# Mutating a minibinder against a glycerol-3-phosphate transporter

The target is a protein from Betaproteobacteria annotated as an sn-glycerol-3-phosphate transporter, and the sequence used here may represent one domain of it.

Target sequence: MPFLKRAIAALAATTLAVPAAMAQQLPQTPPQADFKAAWSAPEPWRTDRFYLQTSLASVHFHPDDAHDNSQVLINPEWRLDKQWLKGQLLVGAATFDNSYSQATWYAYGGLLWRPVETVQPFYLKLTAGVIHGYRGEYQDKIPMNGSGYAPAIIPSMGYCYNRFCSEVVLFGAAGMMWTVGMTLP

Starting binder sequence: MSMKEILQALQDLAYRAVDMSKEESLRELKELMDRVIRENPDDPNTIGHAANYVAFMRDVIHLLN

The predicted pose of the binder on its target:
């Protein structure tokens, strides 16, 4: 399927764009100097720290006349080498058009857990942060949005195969989003 | 070769690999890594980061089949 191959290539190139934009600012990190060791790493999703995802599909559980199910998510996330509450700490940001076609962003921190010992590529994620972008006629569509900035808590679940991951992101009772993404060291 | 140039070469390869065989793609990838080592002999940080991003592209190429 040449269409699927082009999508995978675009995701990979976009994932590489973040470190390319930051290349002159990268800290002196002592990563693998041995190409053979890097080439043979068995479970890169376990040790990779950067993740970039995009949406494949979304659905609203109770659509109204103003809803638009067409969303393009760009969501960089850094999965830190630090633990809290038995979960891996992470921070991230997302930009997308909300269901009312308004440009929106979400900035967050969170935790990632791998609760099934025999299926370690499966993970649960819980993020909390601030959403901005619901405004005008739709400002009252999310709670606590009087200033244009609203708090949010977003759960998701995911599964990784090598450096390719897929997530289901739950927006409470409002809907869900299916994503794909790639990890980088 | 700078880290920015290395990453741009990998981005270019990701798009070209769609129309290349797996063997051709992996050969070009290893040639890029050899060039990085050759052109940055006293810079282990660049070599180390490059090795990690080259391994990422190897996984992308396997996914492309």
């Amino acid at each position: 399927m040449p269409f699927l191959k082009r999508a995978i290539a675009a995701l990979a190139a976009t994932t590489l764009a973040v470190p390319a934009a930051m290349a002159q600012q990268l800290p002196q990190t002592p990563p693998q100097a041995d190409f053979k060791a890097a080439w043979s790493a068995p479970e890169p999703w376990r040790t990779d720290r950067f993740y970039l995802q995009t949406s494949l599909a979304s659905v609203h559980f109770h659509p109204d006349d103003a809803h638009d199910n067409s969303q393009v998510l760009i969501n960089p996330e850094w999965r830190l080498d630090k633990q809290w509450l038995k979960g891996q700490l992470l921070v991230g940001a997302a930009t997308f058009d909300n269901s009312y076609s308004q440009a929106t962003w979400y900035a967050y921190g969170g935790l990632l857990w791998r609760p099934v010992e025999t299926v370690q590529p499966f993970y649960l994620k819980l993020t909390a942060g601030v959403i901005h972008g619901y405004r005008g006629e739709y400002q009252d569509k999310i709670p606590m949005n009087g200033s244009g900035y609203a708090p949010a808590i977003i759960p998701s679940m995911g599964y990784c195969y090598n450096r390719f991951c897929s997530e289901v992101v739950l927006f409470g009772a409002a809907g869900m989003m299916w994503t794909v993404g790639m990890t980088l060291p | 070769m700078s880290m920015k140039e290395i990453l741009q070469a990998l981005q270019d390869l990701a798009y070209r690999a769609v129309d290349m065989s797996k063997e051709e793609s992996l050969r070009e990838l290893k040639e890029l890594m050899d060039r990085v080592i050759r052109e940055n002999p006293d810079d282990p940080n660049t070599i180390g980061h490059a090795a990690n991003y080259v391994a990422f592209m190897r996984d992308v190429i396997h996914l492309l089949n």

The site on the target is largely nonpolar. It includes an alanine-rich helical stretch from K5 to A20, the loop that follows, a helical segment bearing F35 and W39, and strand and loop residues around R163 and L184. The binder has 65 residues and meets this surface with three helices.

All structures and outcomes described here are computational predictions, and none has been checked by experiment. Each step makes one mutation in the incumbent, the best design so far.

## Step 1: H49N

H49, in the binder's third helix, rests against the target's loop residues T29 and P31. Placed in the incumbent, H49N shifts predicted binding unfavorably.

The asparagine only grazes the target's L26, P27 and T29. It is smaller than histidine and lacks the flat ring, so it probably fills the space beside the loop less well. The starting design remains the incumbent.

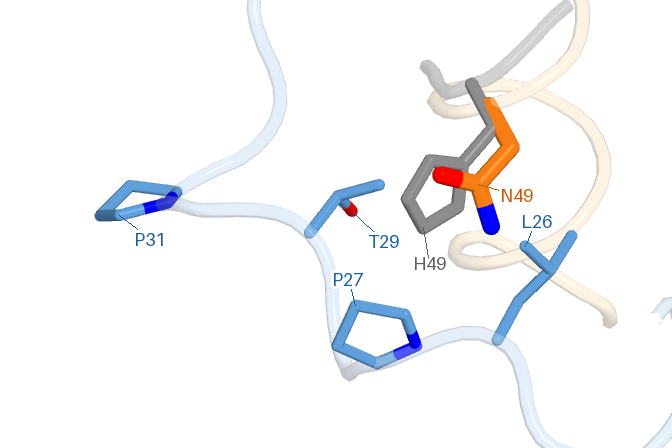
H49N is shown beside target residues L26, P27, T29 and P31, with the old side chain in gray, the new one in orange and the target's residues in blue. Throughout, dashed lines are the polar contacts of just the one model drawn; some don't hold up in repeat predictions, and the text doesn't count them.

## Step 2: F56I

F56, also in helix 3, lies among the target's A12, T15, L16, R163, M182 and L184. The prediction for F56I is that binding is sharply down.

The mutant has no reliable placement on the target, so its contacts cannot be read. Phenylalanine bridges the target's helix and strand, a gap that the shorter, branched isoleucine may be unable to fill. F56 stays.

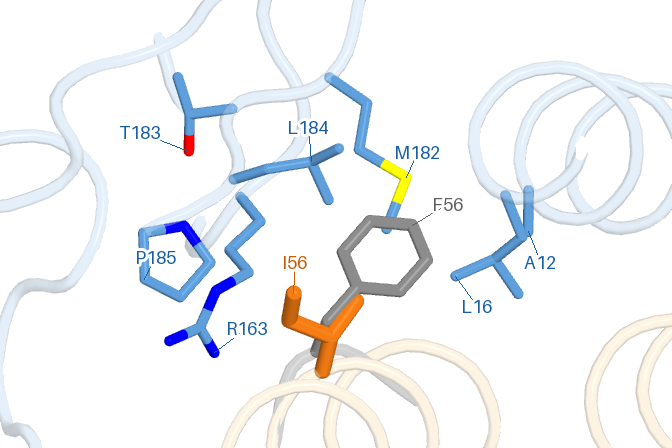
F56I is shown among target residues including A12, L16, R163, M182 and L184.

## Step 3: L64V

Near the binder's C terminus, L64 touches the target's K5 and I8 and makes a backbone hydrogen bond to K5. Carrying L64V, the binder is predicted to interact more weakly than the incumbent does.

Valine keeps the hydrogen bond and the I8 contact but no longer nestles against K5, which suggests that leucine's extra reach matters. Elsewhere, the binder's N52 gains a contact with the target's Q32. The mutation is dropped.

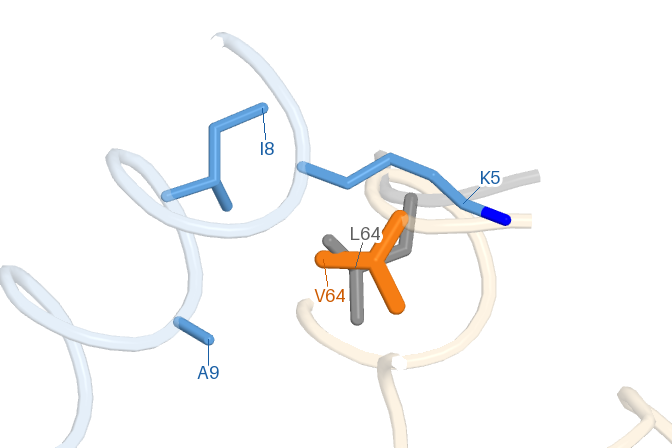
L64V is shown with target residues K5, I8 and A9.

## Step 4: V60I

V60 in the binder's third helix touches the target's A12. Introduced into the incumbent, V60I moves computed binding in an unfavorable direction.

Isoleucine retains A12 and also reaches the target's M182, while the binder's N52 again meets the target's Q32. These added contacts do not explain the decline, although the extra carbon may crowd a close fit. Valine is retained.

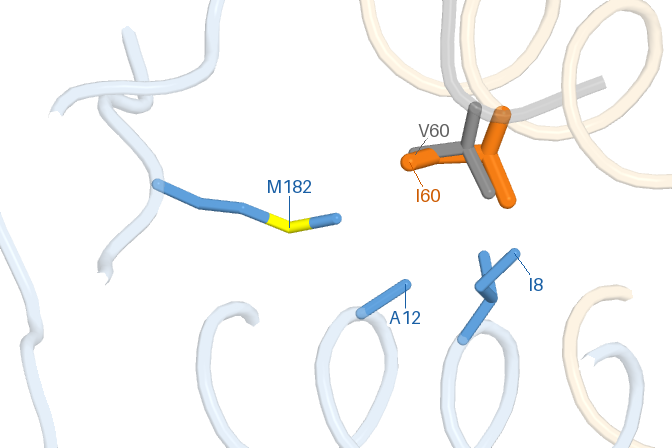
V60I is shown with target residues I8, A12 and M182.

## Step 5: F56Y

F56Y adds a hydroxyl to the binder ring that sits between the target's alanine-rich helix and its M182 and L184. The computed call is that binding falls steeply.

No dependable bound arrangement emerges. An enclosed hydroxyl needs both room and a hydrogen-bond partner, and this pocket may offer neither. Taken with F56I, the result suggests a pocket sensitive to the exact shape of its occupant. The incumbent is unchanged.

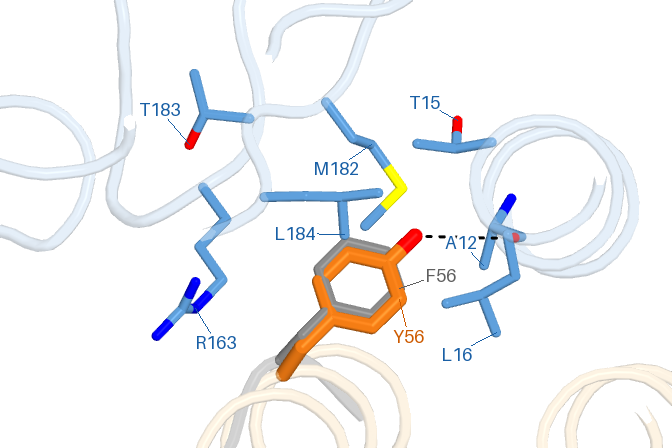
F56Y is shown among target residues including A12, T15, L16, R163, M182 and L184.

## Step 6: L7Y

L7, in the binder's first helix, lies against the target's P19 and A20. With L7Y, the modelled interaction is far weaker than the incumbent's.

The complex becomes too uncertain to assign contacts. Proline and alanine have little flexibility with which to make room, so a long tyrosine ring could push the two helices apart. Leucine stays.

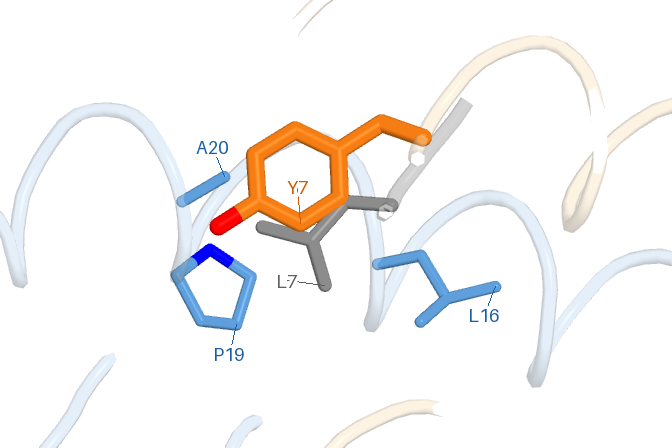
L7Y is shown with target residues L16, P19 and A20.

## Step 7: Q11F

One turn along helix 1, Q11 touches the target's A13 and L16 and hydrogen bonds to the backbone of A13. In the incumbent, Q11F causes a large unfavorable shift in predicted binding.

The binder can no longer be positioned with confidence. Phenylalanine cannot replace the amide's hydrogen bond, and its bulk may add to the cost. Even a nonpolar surface can have a use for a polar side chain, and Q11 is kept.

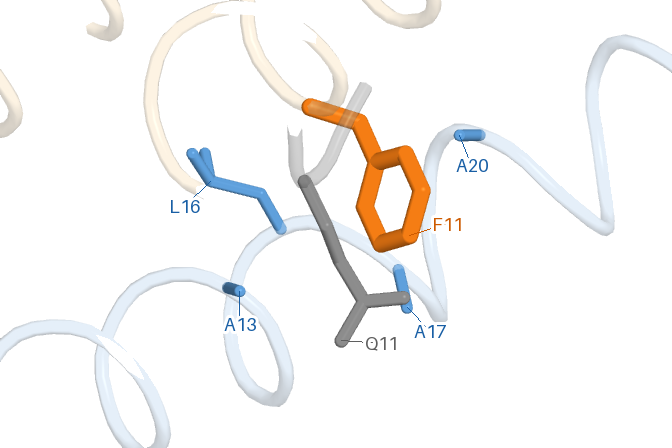
Q11F is shown with target residues A13, L16, A17 and A20.

## Step 8: M3F

At the start of helix 1, the binder's M3 contacts the target's loop residues A23 and L26. For M3F, predicted binding is down by a wide margin.

There is no trustworthy model of the new contacts. Methionine can bend to follow a loop, whereas a rigid aromatic ring plausibly cannot fit the same space. The mutation is discarded.

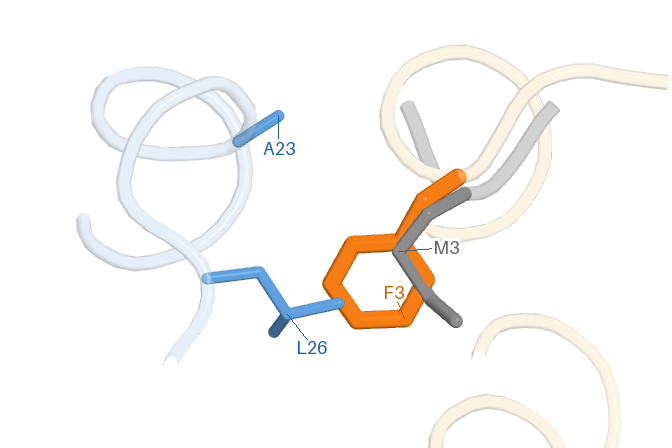
M3F is shown with target residues A23 and L26.

## Step 9: Y15M

Y15, in the binder's first helix, covers the target's A9, A10 and A13. Carrying Y15M, the binder is expected to hold the target more weakly than the incumbent does.

Methionine makes only a glancing contact with A13, though the binder's N52 picks up the target's Q32. The alanines form a shallow patch that a broad ring probably covers better than a thin, flexible chain. The starting design still stands.

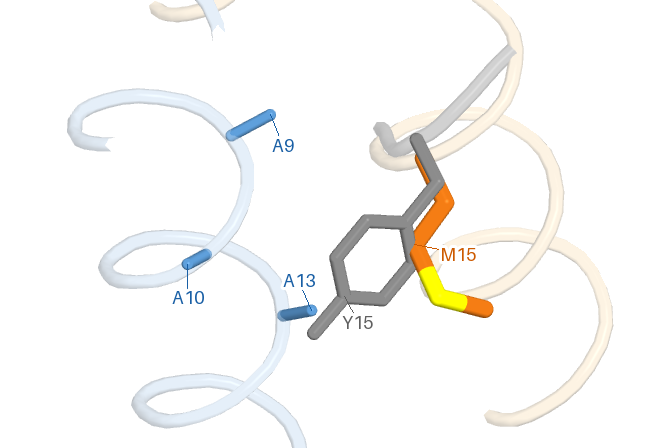
Y15M is shown with target residues A9, A10 and A13.

## Step 10: Y15F

Y15F removes the hydroxyl from the binder ring lying over the same three target alanines. Placed in the incumbent, it shifts predicted binding favorably.

Phenylalanine still covers A9, A10 and A13, so its contacts alone do not explain the gain. A reasonable inference is that it preserves the flat face that methionine lacks while removing a polar group from a nonpolar patch. The Y15F design becomes the incumbent.

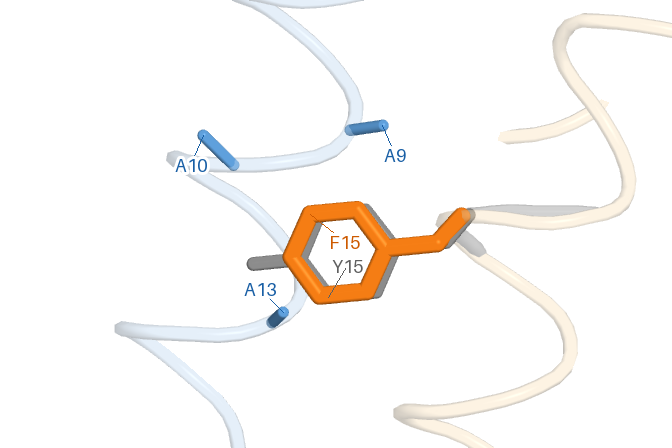
Y15F is shown with target residues A9, A10 and A13.

## Step 11: Y53F

Y53F makes the same chemical change in helix 3, where the binder's tyrosine meets the target's P19, L184 and P185. Here the call is that computed binding is down.

Phenylalanine keeps P19 and L184 but loses P185. The hydroxyl may provide useful reach or polarity near the end of the target chain, a reminder that the value of a substitution depends on its surroundings. The incumbent keeps Y53.

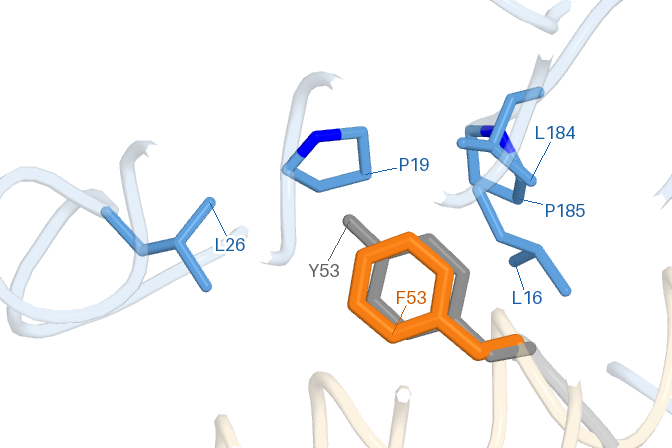
Y53F is shown with target residues L16, P19, L26, L184 and P185.

## Step 12: R58V

R58 in helix 3 lies along the target's W39 and hydrogen bonds to its backbone. With R58V, the binder forms a predicted interaction far weaker than the incumbent's.

No convincing bound structure is obtained. Valine's side chain cannot donate a hydrogen bond and is probably too short to lie along the tryptophan, so both roles may be lost together. The mutation is not carried forward.

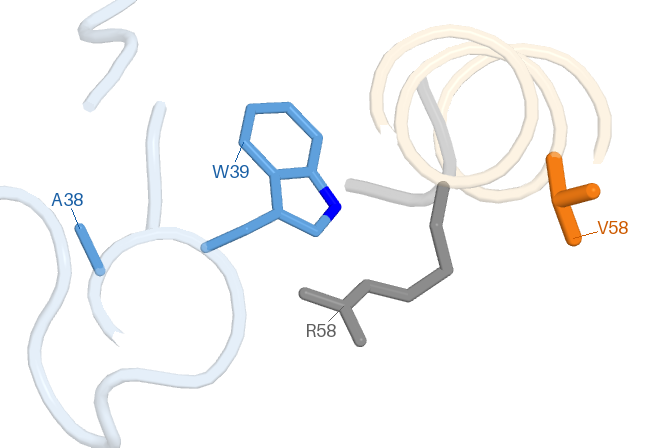
R58V is shown with target residues A38 and W39.

## Step 13: N52S

In the incumbent, N52 of helix 3 touches the target's P31, Q32 and P185 and hydrogen bonds to the backbone of Q32. The prediction for N52S is a steep drop in binding.

Serine retains only the P185 contact. Although still polar, it appears too short to span the distance between the target's loop and its C terminus. Asparagine stays.

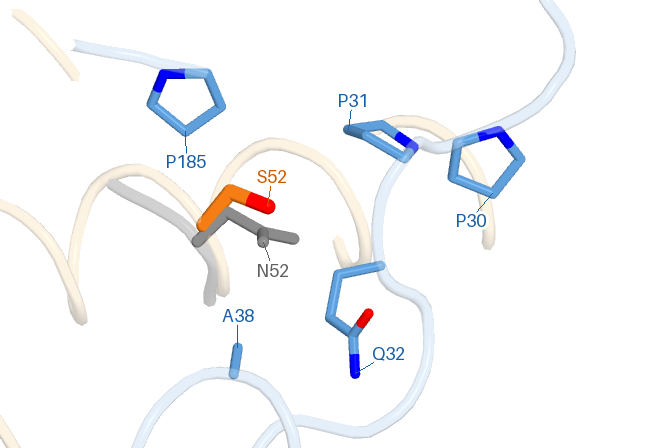
N52S is shown with target residues P30, P31, Q32, A38 and P185.

## Step 14: V60Y

The binder's V60 contacts both A12 and M182 of the target in the current incumbent. Placing V60Y in this design shifts modelled binding unfavorably.

Tyrosine touches the target's I8, A9 and A12 and leaves M182. Helix 1 also changes: the binder's M3, L7 and V18 lose the target's A23, P19 and R6 respectively, while L7 gains the target's L16. The ring seems to displace the binder, and, as with V60I, limited room is a plausible cause. Valine is kept.

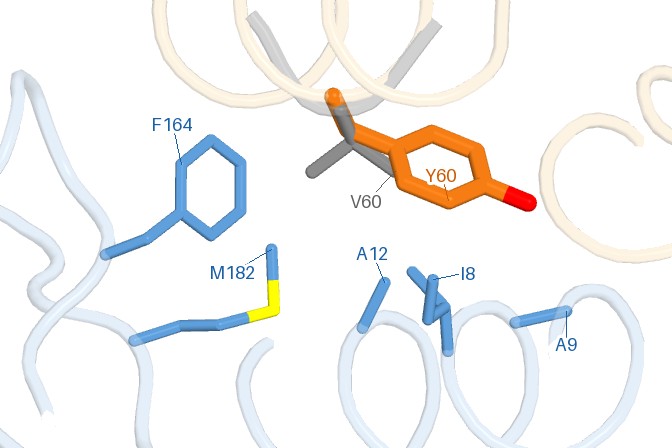
V60Y is shown with target residues I8, A9, A12, F164 and M182.

## Step 15: R58K

R58K puts lysine in place of the binder arginine that leans on the target's W39 and bonds to its backbone. Carrying R58K, the binder forms a predicted interaction stronger than the incumbent's.

Lysine preserves both contacts. Unlike valine, it offers a long hydrocarbon stem ending in a hydrogen-bond donor. The contacts do not reveal why it surpasses arginine, though its smaller tip may fit more easily. R58K joins Y15F in the incumbent.

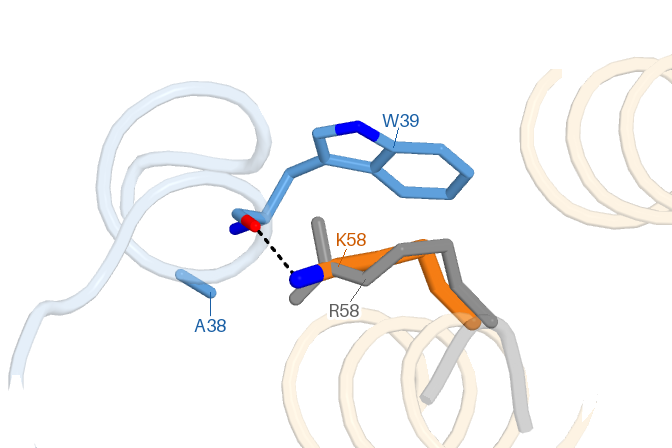
R58K is shown with target residues A38 and W39.

## Step 16: D59Q

D59 in helix 3 touches the target's N162 and R163, forming a hydrogen bond with the first and a salt bridge with the second. For D59Q, the computed call is that binding is far down.

Glutamine contacts the target's R163 and F164 but makes neither polar interaction. Loss of the negative charge is the likely cost, perhaps compounded by the longer side chain. D59 is retained.

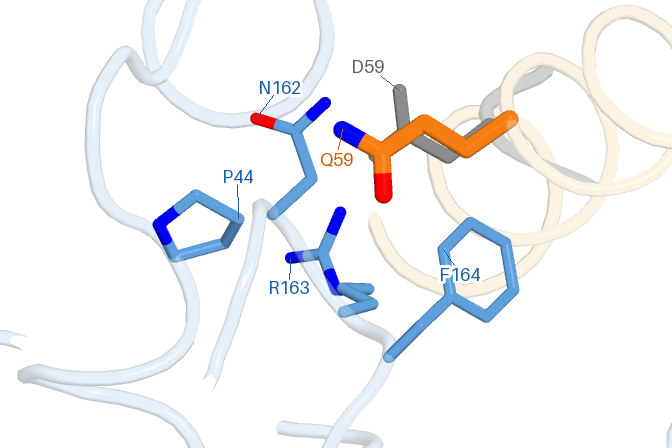
D59Q is shown with target residues P44, N162, R163 and F164.

## The design carrying Y15F and R58K

The best design differs from the start by two conservative mutations, Y15F and R58K. It is predicted to bind far better than the starting design, and its interface is modelled with confidence.

Final binder sequence: MSMKEILQALQDLAFRAVDMSKEESLRELKELMDRVIRENPDDPNTIGHAANYVAFMKDVIHLLN

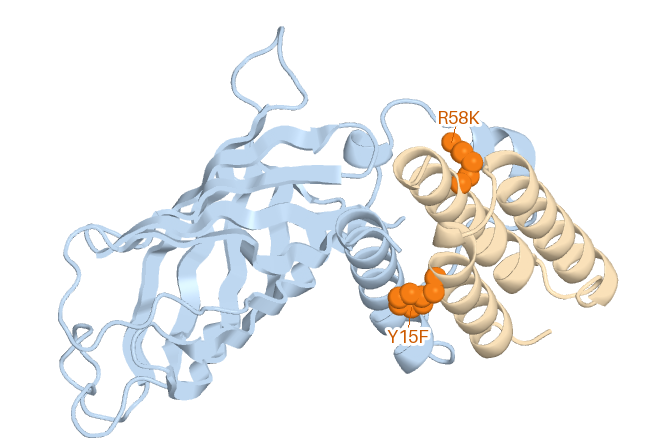
The whole final complex is shown with the target in pale blue, the binder in pale orange and the mutated side chains, F15 and K58, as orange spheres.

## What this target wants from a binder

The predictions favor nonpolar side chains closely matched to the available space. On the binder, this means phenylalanine at 56 between the target's helix and strand, phenylalanine at 15 over the alanine patch, a compact valine at 60, and M3, L7 and L64 along the same target helix and its adjoining loop. The binder's L26, L29, K30, M33, A51 and V54 surround the target's F35 and W39, but their preferences are untested.

They also favor well-placed polar groups: Q11 and K58 to reach the target backbone at A13 and W39, and D59 to pair with the target's R163. The binder's H49, N52 and Y53 each outperform the one replacement tried, but the reasons are less secure because their contacts vary between models. In the final complex, for example, N52 no longer meets the target's Q32, nor Y53 its P185.

The changes to avoid, according to these predictions, are aromatic rings at binder positions 3, 7 and 11, extra bulk at 60, isoleucine or tyrosine at 56, loss of the ring at 15 or the hydroxyl at 53, shorter side chains at 49, 52 and 64, a short nonpolar residue at 58, and loss of the charge at 59.